# Side-chain requirements of a minibinder against ribosomal protein uS8

A site built largely from loops poses a mixed chemical problem. Exposed backbone groups, which need hydrogen-bond partners once water is displaced, lie beside nonpolar side chains, and a helical binder must accommodate both from a fairly rigid frame. The site considered here belongs to small ribosomal subunit protein uS8 from *Methanococcus maripaludis*.

Target sequence: MSLMDPLANALNHVSNCESVGKNVAYLKPASKLIGRVLNVMQDQGYIGNFEYIEDGKAGVYKVDLIGQINKCGAVKPRYAVKNHDFEKFEKRYLPAKGFGLLIVSTPKGLMTHDEARNAGVGGRLISYIY

Starting sequence of the 75-residue minibinder: SKEAERQRKLAEIKESSEKVGKIYKKAEREVNRIRAANPKPSAANKRRIRLAQAKMEKAKKILRENKREVKALLA

A model of the two together, with the target as the first chain:
């Protein structure tokens, strides 16, 4: 038995599917957190549409892939970051300044690190996409 | 020391350039793939091409800036 991290598994699966040129990824099990991360990714143009499919369990996300992801994954641990300290993590997880995004869990919800910076809030790093 | 810091910055720029170069080539392949499969592209296909081309231009700008910075550090 291995420990399960559904978000990390989901994002690794998306990254793998994109790397081999698949047009669809099925993410199982679904979760509210994964759904919120997918919503940010869709809003930012990294994925197409996604839909929740009931499977009698936690459900499945069917995700349309559009070839825009070079890599994505979960940030471990979920570092607490102040609103003016994101640059350090941009350098760590993203290939260059202004390329890609970090998803941050804030009191105002999930958002990109640029959105968090502009809103003047910090939060916990959840994932990276570029 | 100043030399240690310079070498660290050069290594960071080299790593960035390698990653961004791969991103550029992947976006270029995506444009080529979509065009080859779709001689009369749909609106969705045209949007995907424009997004990939924008990524290519951003990558090119970063690579150009990285080259300039390396040159300055070696001066």
């Amino acid at each position: 038995m291995s420990l399960m991290d559904p978000l990390a598994n989901a994002l690794n699966h998306v990254s793998n599917c994109e790397s081999v040129g698949k047009n669809v990824a099925y993410l199982k099990p679904a979760s509210k957190l994964i759904g919120r991360v997918l919503n940010v990714m869709q809003d930012q143009g990294y994925i197409g549409n996604f839909e929740y499919i009931e499977d009698g369990k936690a459900g499945v996300y069917k995700v349309d892939l559009i070839g825009q992801i070079n890599k994505c994954g979960a940030v471990k641990p979920r570092y607490a970051v102040k609103n003016h300290d994101f640059e350090k993590f941009e350098k760590r997880y993203l290939p260059a300044k202004g390329f890609g995004l970090l998803i941050v869990s804030t009191p105002k919800g999930l958002m990109t690190h640029d959105e968090a910076r502009n809103a003047g809030v910090g939060g916990r790093l959840i994932s990276y996409i570029y | 020391s100043k030399e240690a810091e310079r070498q660290r910055k050069l290594a960071e720029i080299k790593e960035s350039s390698e990653k961004v170069g791969k991103i550029y080539k992947k976006a270029e392949r995506e444009v080529n793939r979509i065009r080859a499969a779709n001689p009369k592209p749909s609106a969705a296909n045209k949007r995907r091409i424009r997004l990939a081309q924008a990524k290519m231009e951003k990558a090119k700008k970063i690579l150009r800036e990285n080259k300039r910075e390396v040159k300055a550090l070696l001066a």

All structures and outcomes below are computational predictions, untested by experiment. Each round mutates the baseline, meaning the best design so far, and is judged against it.

## Round 1: Leu51Gln

Leu51Gln, in binder helix 2, is predicted to bind worse and is set aside. Leucine rests against target Gln68, whereas the glutamine variant cannot be placed reliably on the target. A polar amide may be a poor substitute for that nonpolar surface.

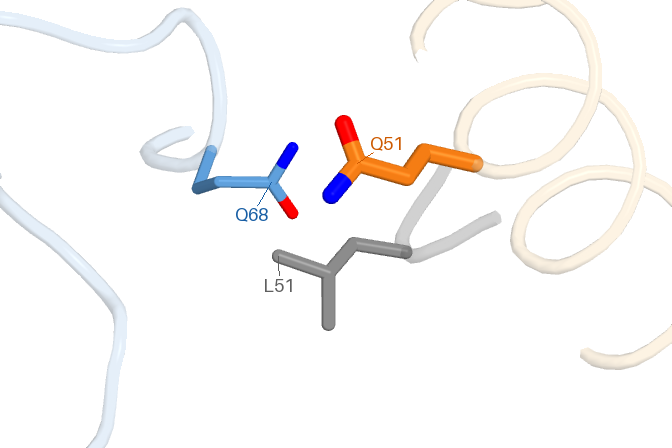
Leu51Gln beside target Gln68, with the old side chain gray, the new one orange and the target blue. Only one of the repeated predictions is pictured each time, with dashes for its possible hydrogen bonds; the text goes by what most predictions agree on, which may be fewer bonds.

## Round 2: Ile23Phe

With Ile23Phe, in helix 1, predicted affinity falls. Isoleucine nestles among target Asn70, Pro95, Phe99 and Tyr130, but phenylalanine leaves the binding arrangement uncertain. Both are hydrophobic, so the ring's size or shape is the likely difficulty. Isoleucine stays.

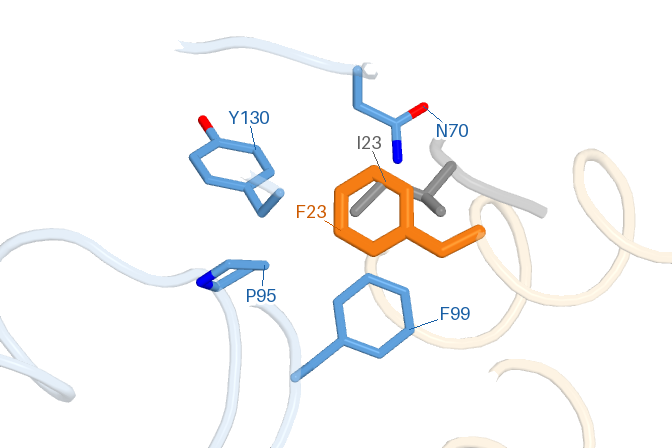
Ile23Phe with target Asn70, Pro95, Phe99 and Tyr130.

## Round 3: Lys19Ile

Lys19Ile, in helix 1, leaves predicted binding about the same and is not adopted. Isoleucine preserves lysine's contact with target Pro95 and also reaches Tyr130. Elsewhere, binder Lys55 gains a hydrogen bond to target Gln68, while binder Ile23 loses Pro95. These changes may offset one another.

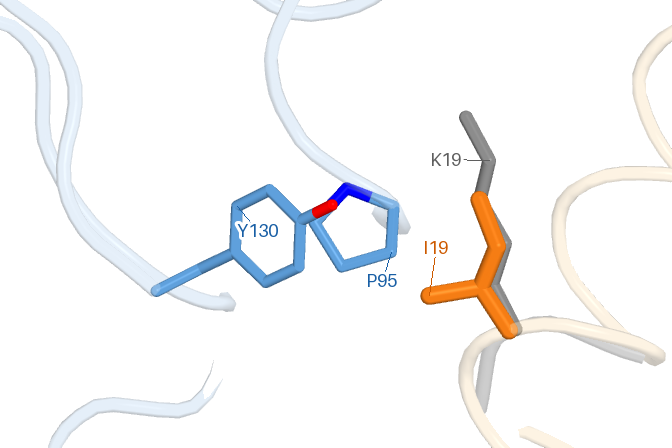
Lys19Ile near target Pro95 and Tyr130.

## Round 4: Lys19Phe

Lys19Phe is computed to be unfavorable, so the baseline stands. Lysine's contact with target Pro95 gives way to a poorly defined complex. Since isoleucine is tolerated, the rigid, bulky ring is a likelier cause than loss of charge.

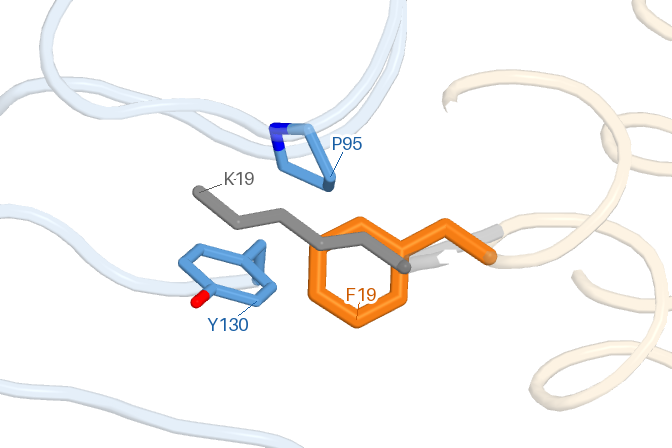
Lys19Phe near target Pro95 and Tyr130.

## Round 5: Lys19Met

Predicted affinity hardly moves with Lys19Met, and lysine remains. The flexible methionine lies against target Pro95 and adds Tyr130, as isoleucine does. Reaching this tyrosine apparently brings little benefit by itself.

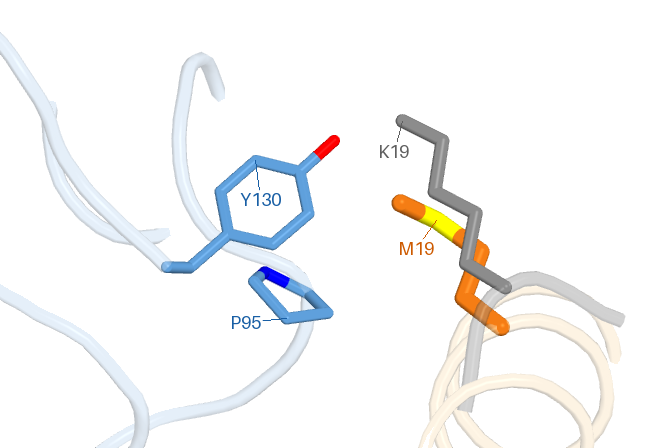
Lys19Met near target Pro95 and Tyr130.

## Round 6: Lys55His

Lys55His, in helix 2, is computed to be roughly neutral and is not kept. Lysine donates a hydrogen bond to the backbone of target Gln68 and leans on Phe99, whereas histidine simply rests against Gln68. The new packing may compensate for what is lost.

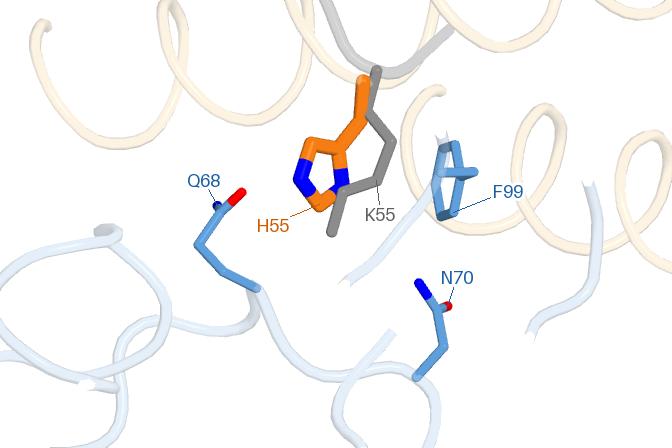
Lys55His with target Gln68, Asn70 and Phe99.

## Round 7: Gln53Glu/Lys58Arg

The helix 2 pair Gln53Glu/Lys58Arg is predicted to bind about as well as the baseline, which is retained. Neither residue at binder position 53 engages the target consistently. Arg58 reproduces lysine's hydrogen bond to the target Gly98 backbone and its contact with Phe99, as befits another long, cationic side chain. Binder Lys55 also gains a hydrogen bond to target Gln68, without evident benefit.

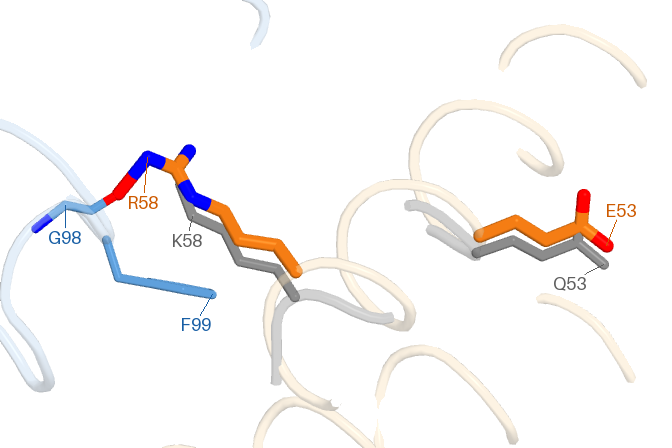
Gln53Glu/Lys58Arg with target Gly98 and Phe99.

## Round 8: Arg48Tyr

Predicted binding is stronger with Arg48Tyr, in helix 2, and this variant becomes the baseline. Arginine hydrogen-bonds to the backbone of target Ile66. Tyrosine instead lies against Ile66, while its own backbone hydrogen-bonds to target Gln68. Nonpolar burial together with this main-chain bond plausibly explains the gain.

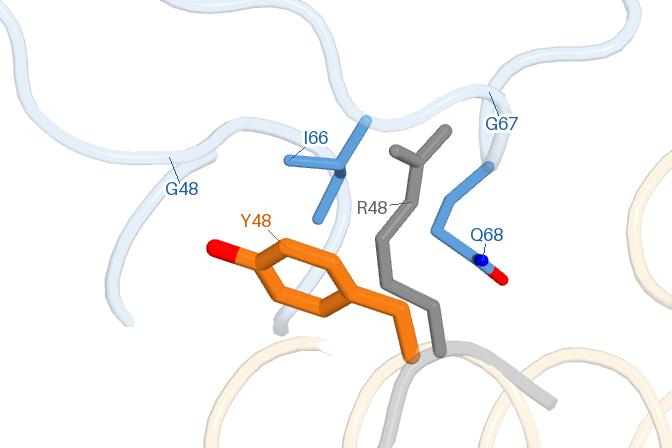
Arg48Tyr with target Gly48, Ile66, Gly67 and Gln68.

## Round 9: Val20Leu/Tyr48Arg

Val20Leu/Tyr48Arg is predicted to bind slightly better and is carried forward. In helix 1, Val20 only grazes target Pro95 and Ala96, whereas the longer leucine settles against Pro95 and Phe99. The restored Arg48 still contacts target Ile66 and exchanges the Gln68 hydrogen bond for one to the Ile66 backbone.

This baseline differs from the starting design only by Leu20, so leucine accounts for its advantage over the start, probably by filling space that valine cannot. Leu20 combined with Tyr48 is untested.

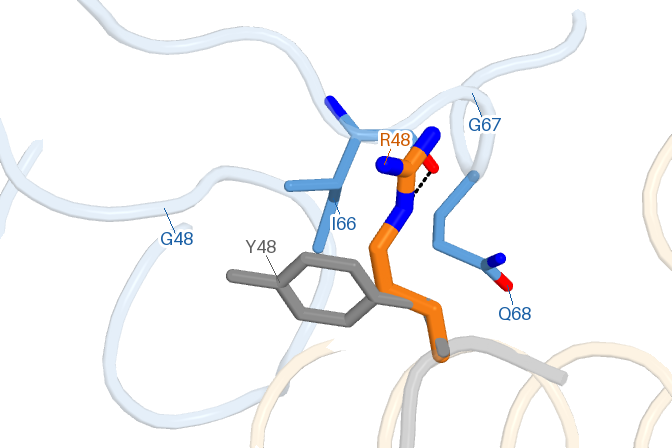
Tyr48Arg with target Gly48, Ile66, Gly67 and Gln68.

## Round 10: Ser16Asn/Ala52Leu

Ser16Asn/Ala52Leu makes little difference to predicted affinity, and neither mutation is kept. In helix 1, serine's hydrogen bond to the target Pro95 backbone is replaced by a glancing contact. In helix 2, leucine meets target Gln68 more fully than alanine does.

Binder Lys19 and Lys58 gain packing with target Tyr130 and Gly98, respectively, and binder Arg47 hydrogen-bonds to the target Asp43 backbone, while binder Ile23 loses Pro95. Gains and losses may cancel, but the two mutations cannot be separated.

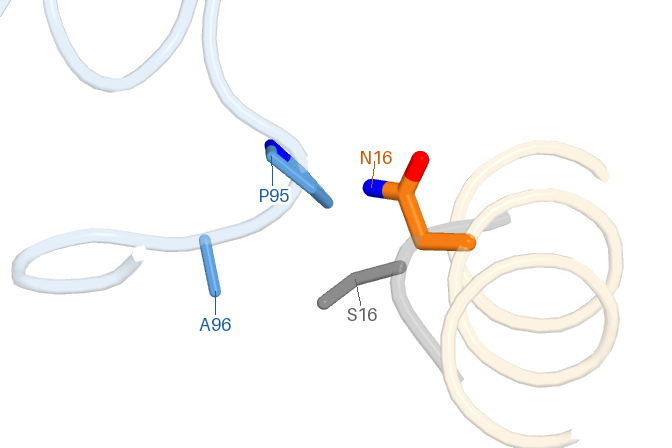
Ser16Asn beside target Pro95 and Ala96.

## Round 11: Ser16Leu

With Ser16Leu, predicted affinity falls sharply, so serine stays. Leucine has no hydroxyl to bond with the target Pro95 backbone, and no dependable bound arrangement emerges. The asparagine variant also loses that bond without a net penalty, albeit alongside Ala52Leu, so nonpolar bulk in a tight, polar spot may contribute here.

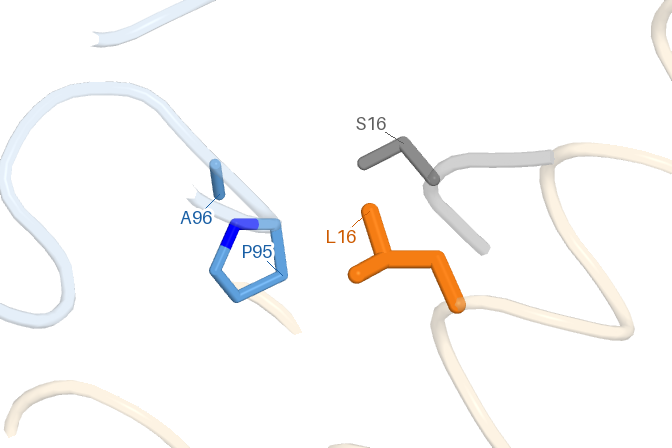
Ser16Leu beside target Pro95 and Ala96.

## Round 12: Lys19Ile/Asn66Tyr

Lys19Ile/Asn66Tyr is computed to be favorable, and both mutations enter the baseline. Ile19 maintains contact with target Pro95, although binder Leu20 loses it. In binder helix 2, Tyr66 brushes target Pro95 and Ala96, where asparagine has no lasting contact. The neutrality of Lys19Ile in round 3 hints at a role for tyrosine, but the background differs, and these modest contacts do not explain the gain.

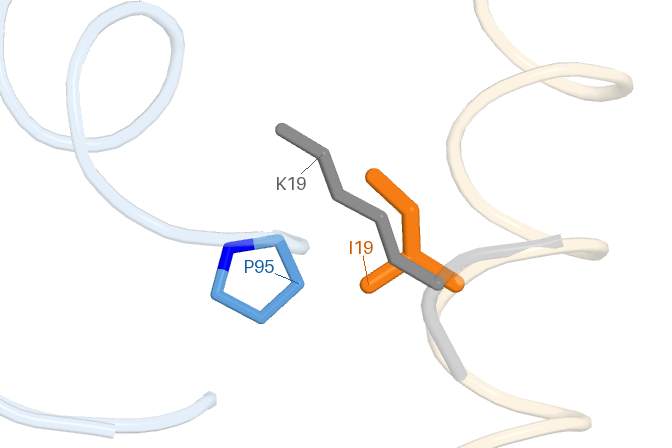
Lys19Ile beside target Pro95.

## Round 13: Glu30Leu

Predicted affinity rises with Glu30Leu, in helix 1, giving a new baseline. Glutamate only skims target Ile66, whereas leucine sits against Gly67. Glycine leaves its backbone accessible, and leucine probably covers it without the cost of desolvating a charge. Meanwhile, the backbone of binder Arg48 gains a hydrogen bond to target Gln68, and binder Leu51 loses contact with that residue.

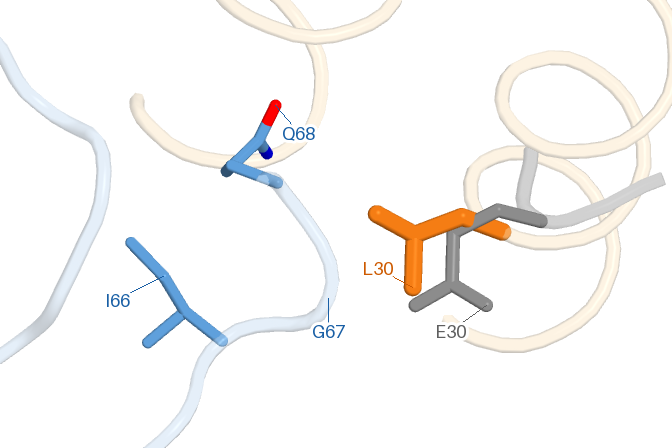
Glu30Leu with target Ile66, Gly67 and Gln68.

## Round 14: Ile13Ala

Predicted binding is probably weaker with Ile13Ala, in helix 1, and the baseline is unchanged. Neither side chain touches the target persistently, so contacts offer no explanation. Isoleucine might instead support the binder's own fold.

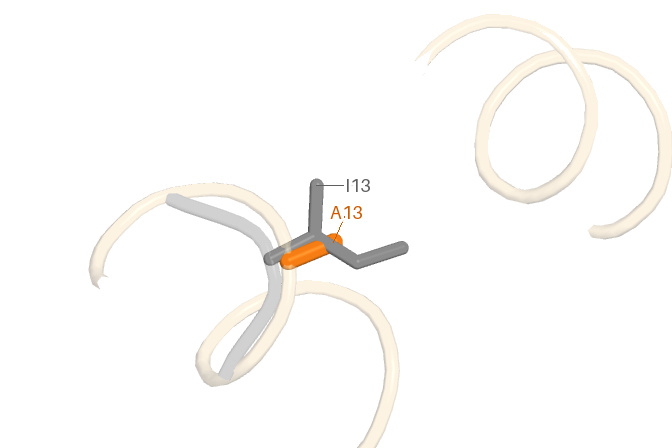
Ile13Ala, with no target residue near enough to be drawn.

## The resulting design

The best variant in the series is the round 13 baseline, Lys19Ile/Val20Leu/Glu30Leu/Asn66Tyr. It is predicted to bind far better than the starting design, and its interface is modelled with confidence.

Final sequence: SKEAERQRKLAEIKESSEILGKIYKKAERLVNRIRAANPKPSAANKRRIRLAQAKMEKAKKILREYKREVKALLA

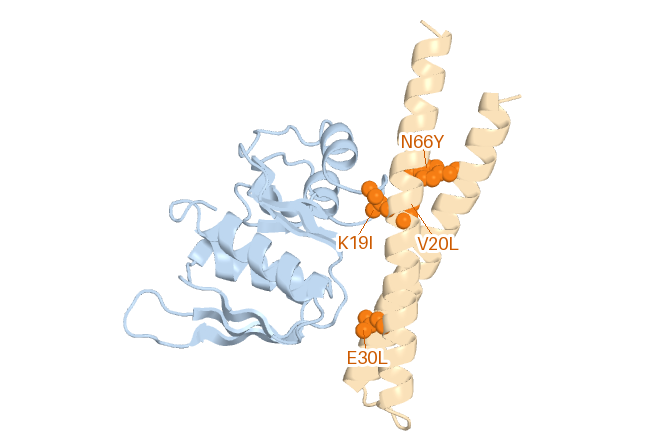
The final complex, with the target pale blue, the binder pale orange and side chains that differ from the start as orange spheres.

## What the target wants from a binder

The predictions favor aliphatic side chains along binder helix 1: Leu20 against target Pro95 and Phe99, Ile23 against Asn70, Phe99 and Tyr130, and Leu30 over Gly67. Binder position 19 accepts lysine, methionine or isoleucine, the last being favorable in combination with binder Tyr66. From helix 2, Ile62 covers target Ala96 and Phe99, and Leu51 meets target Gly45 in the final model.

Around this packing, the preferred design hydrogen-bonds to the target's loop backbone. Binder Ser16 pairs with target Pro95, Lys26 with Ile69, Arg48 with Ile66, Lys55 with Gln68, and Lys58 with Gly98. Position 16 appears to suit a small polar residue, while the others carry long cationic side chains with some latitude: histidine is tolerated at 55 and arginine at 58, and tyrosine is preferred at 48 in the starting background.

The predictions disfavor phenylalanine at binder positions 19 and 23, glutamine at 51, probably alanine at 13 and, most strongly, leucine at 16.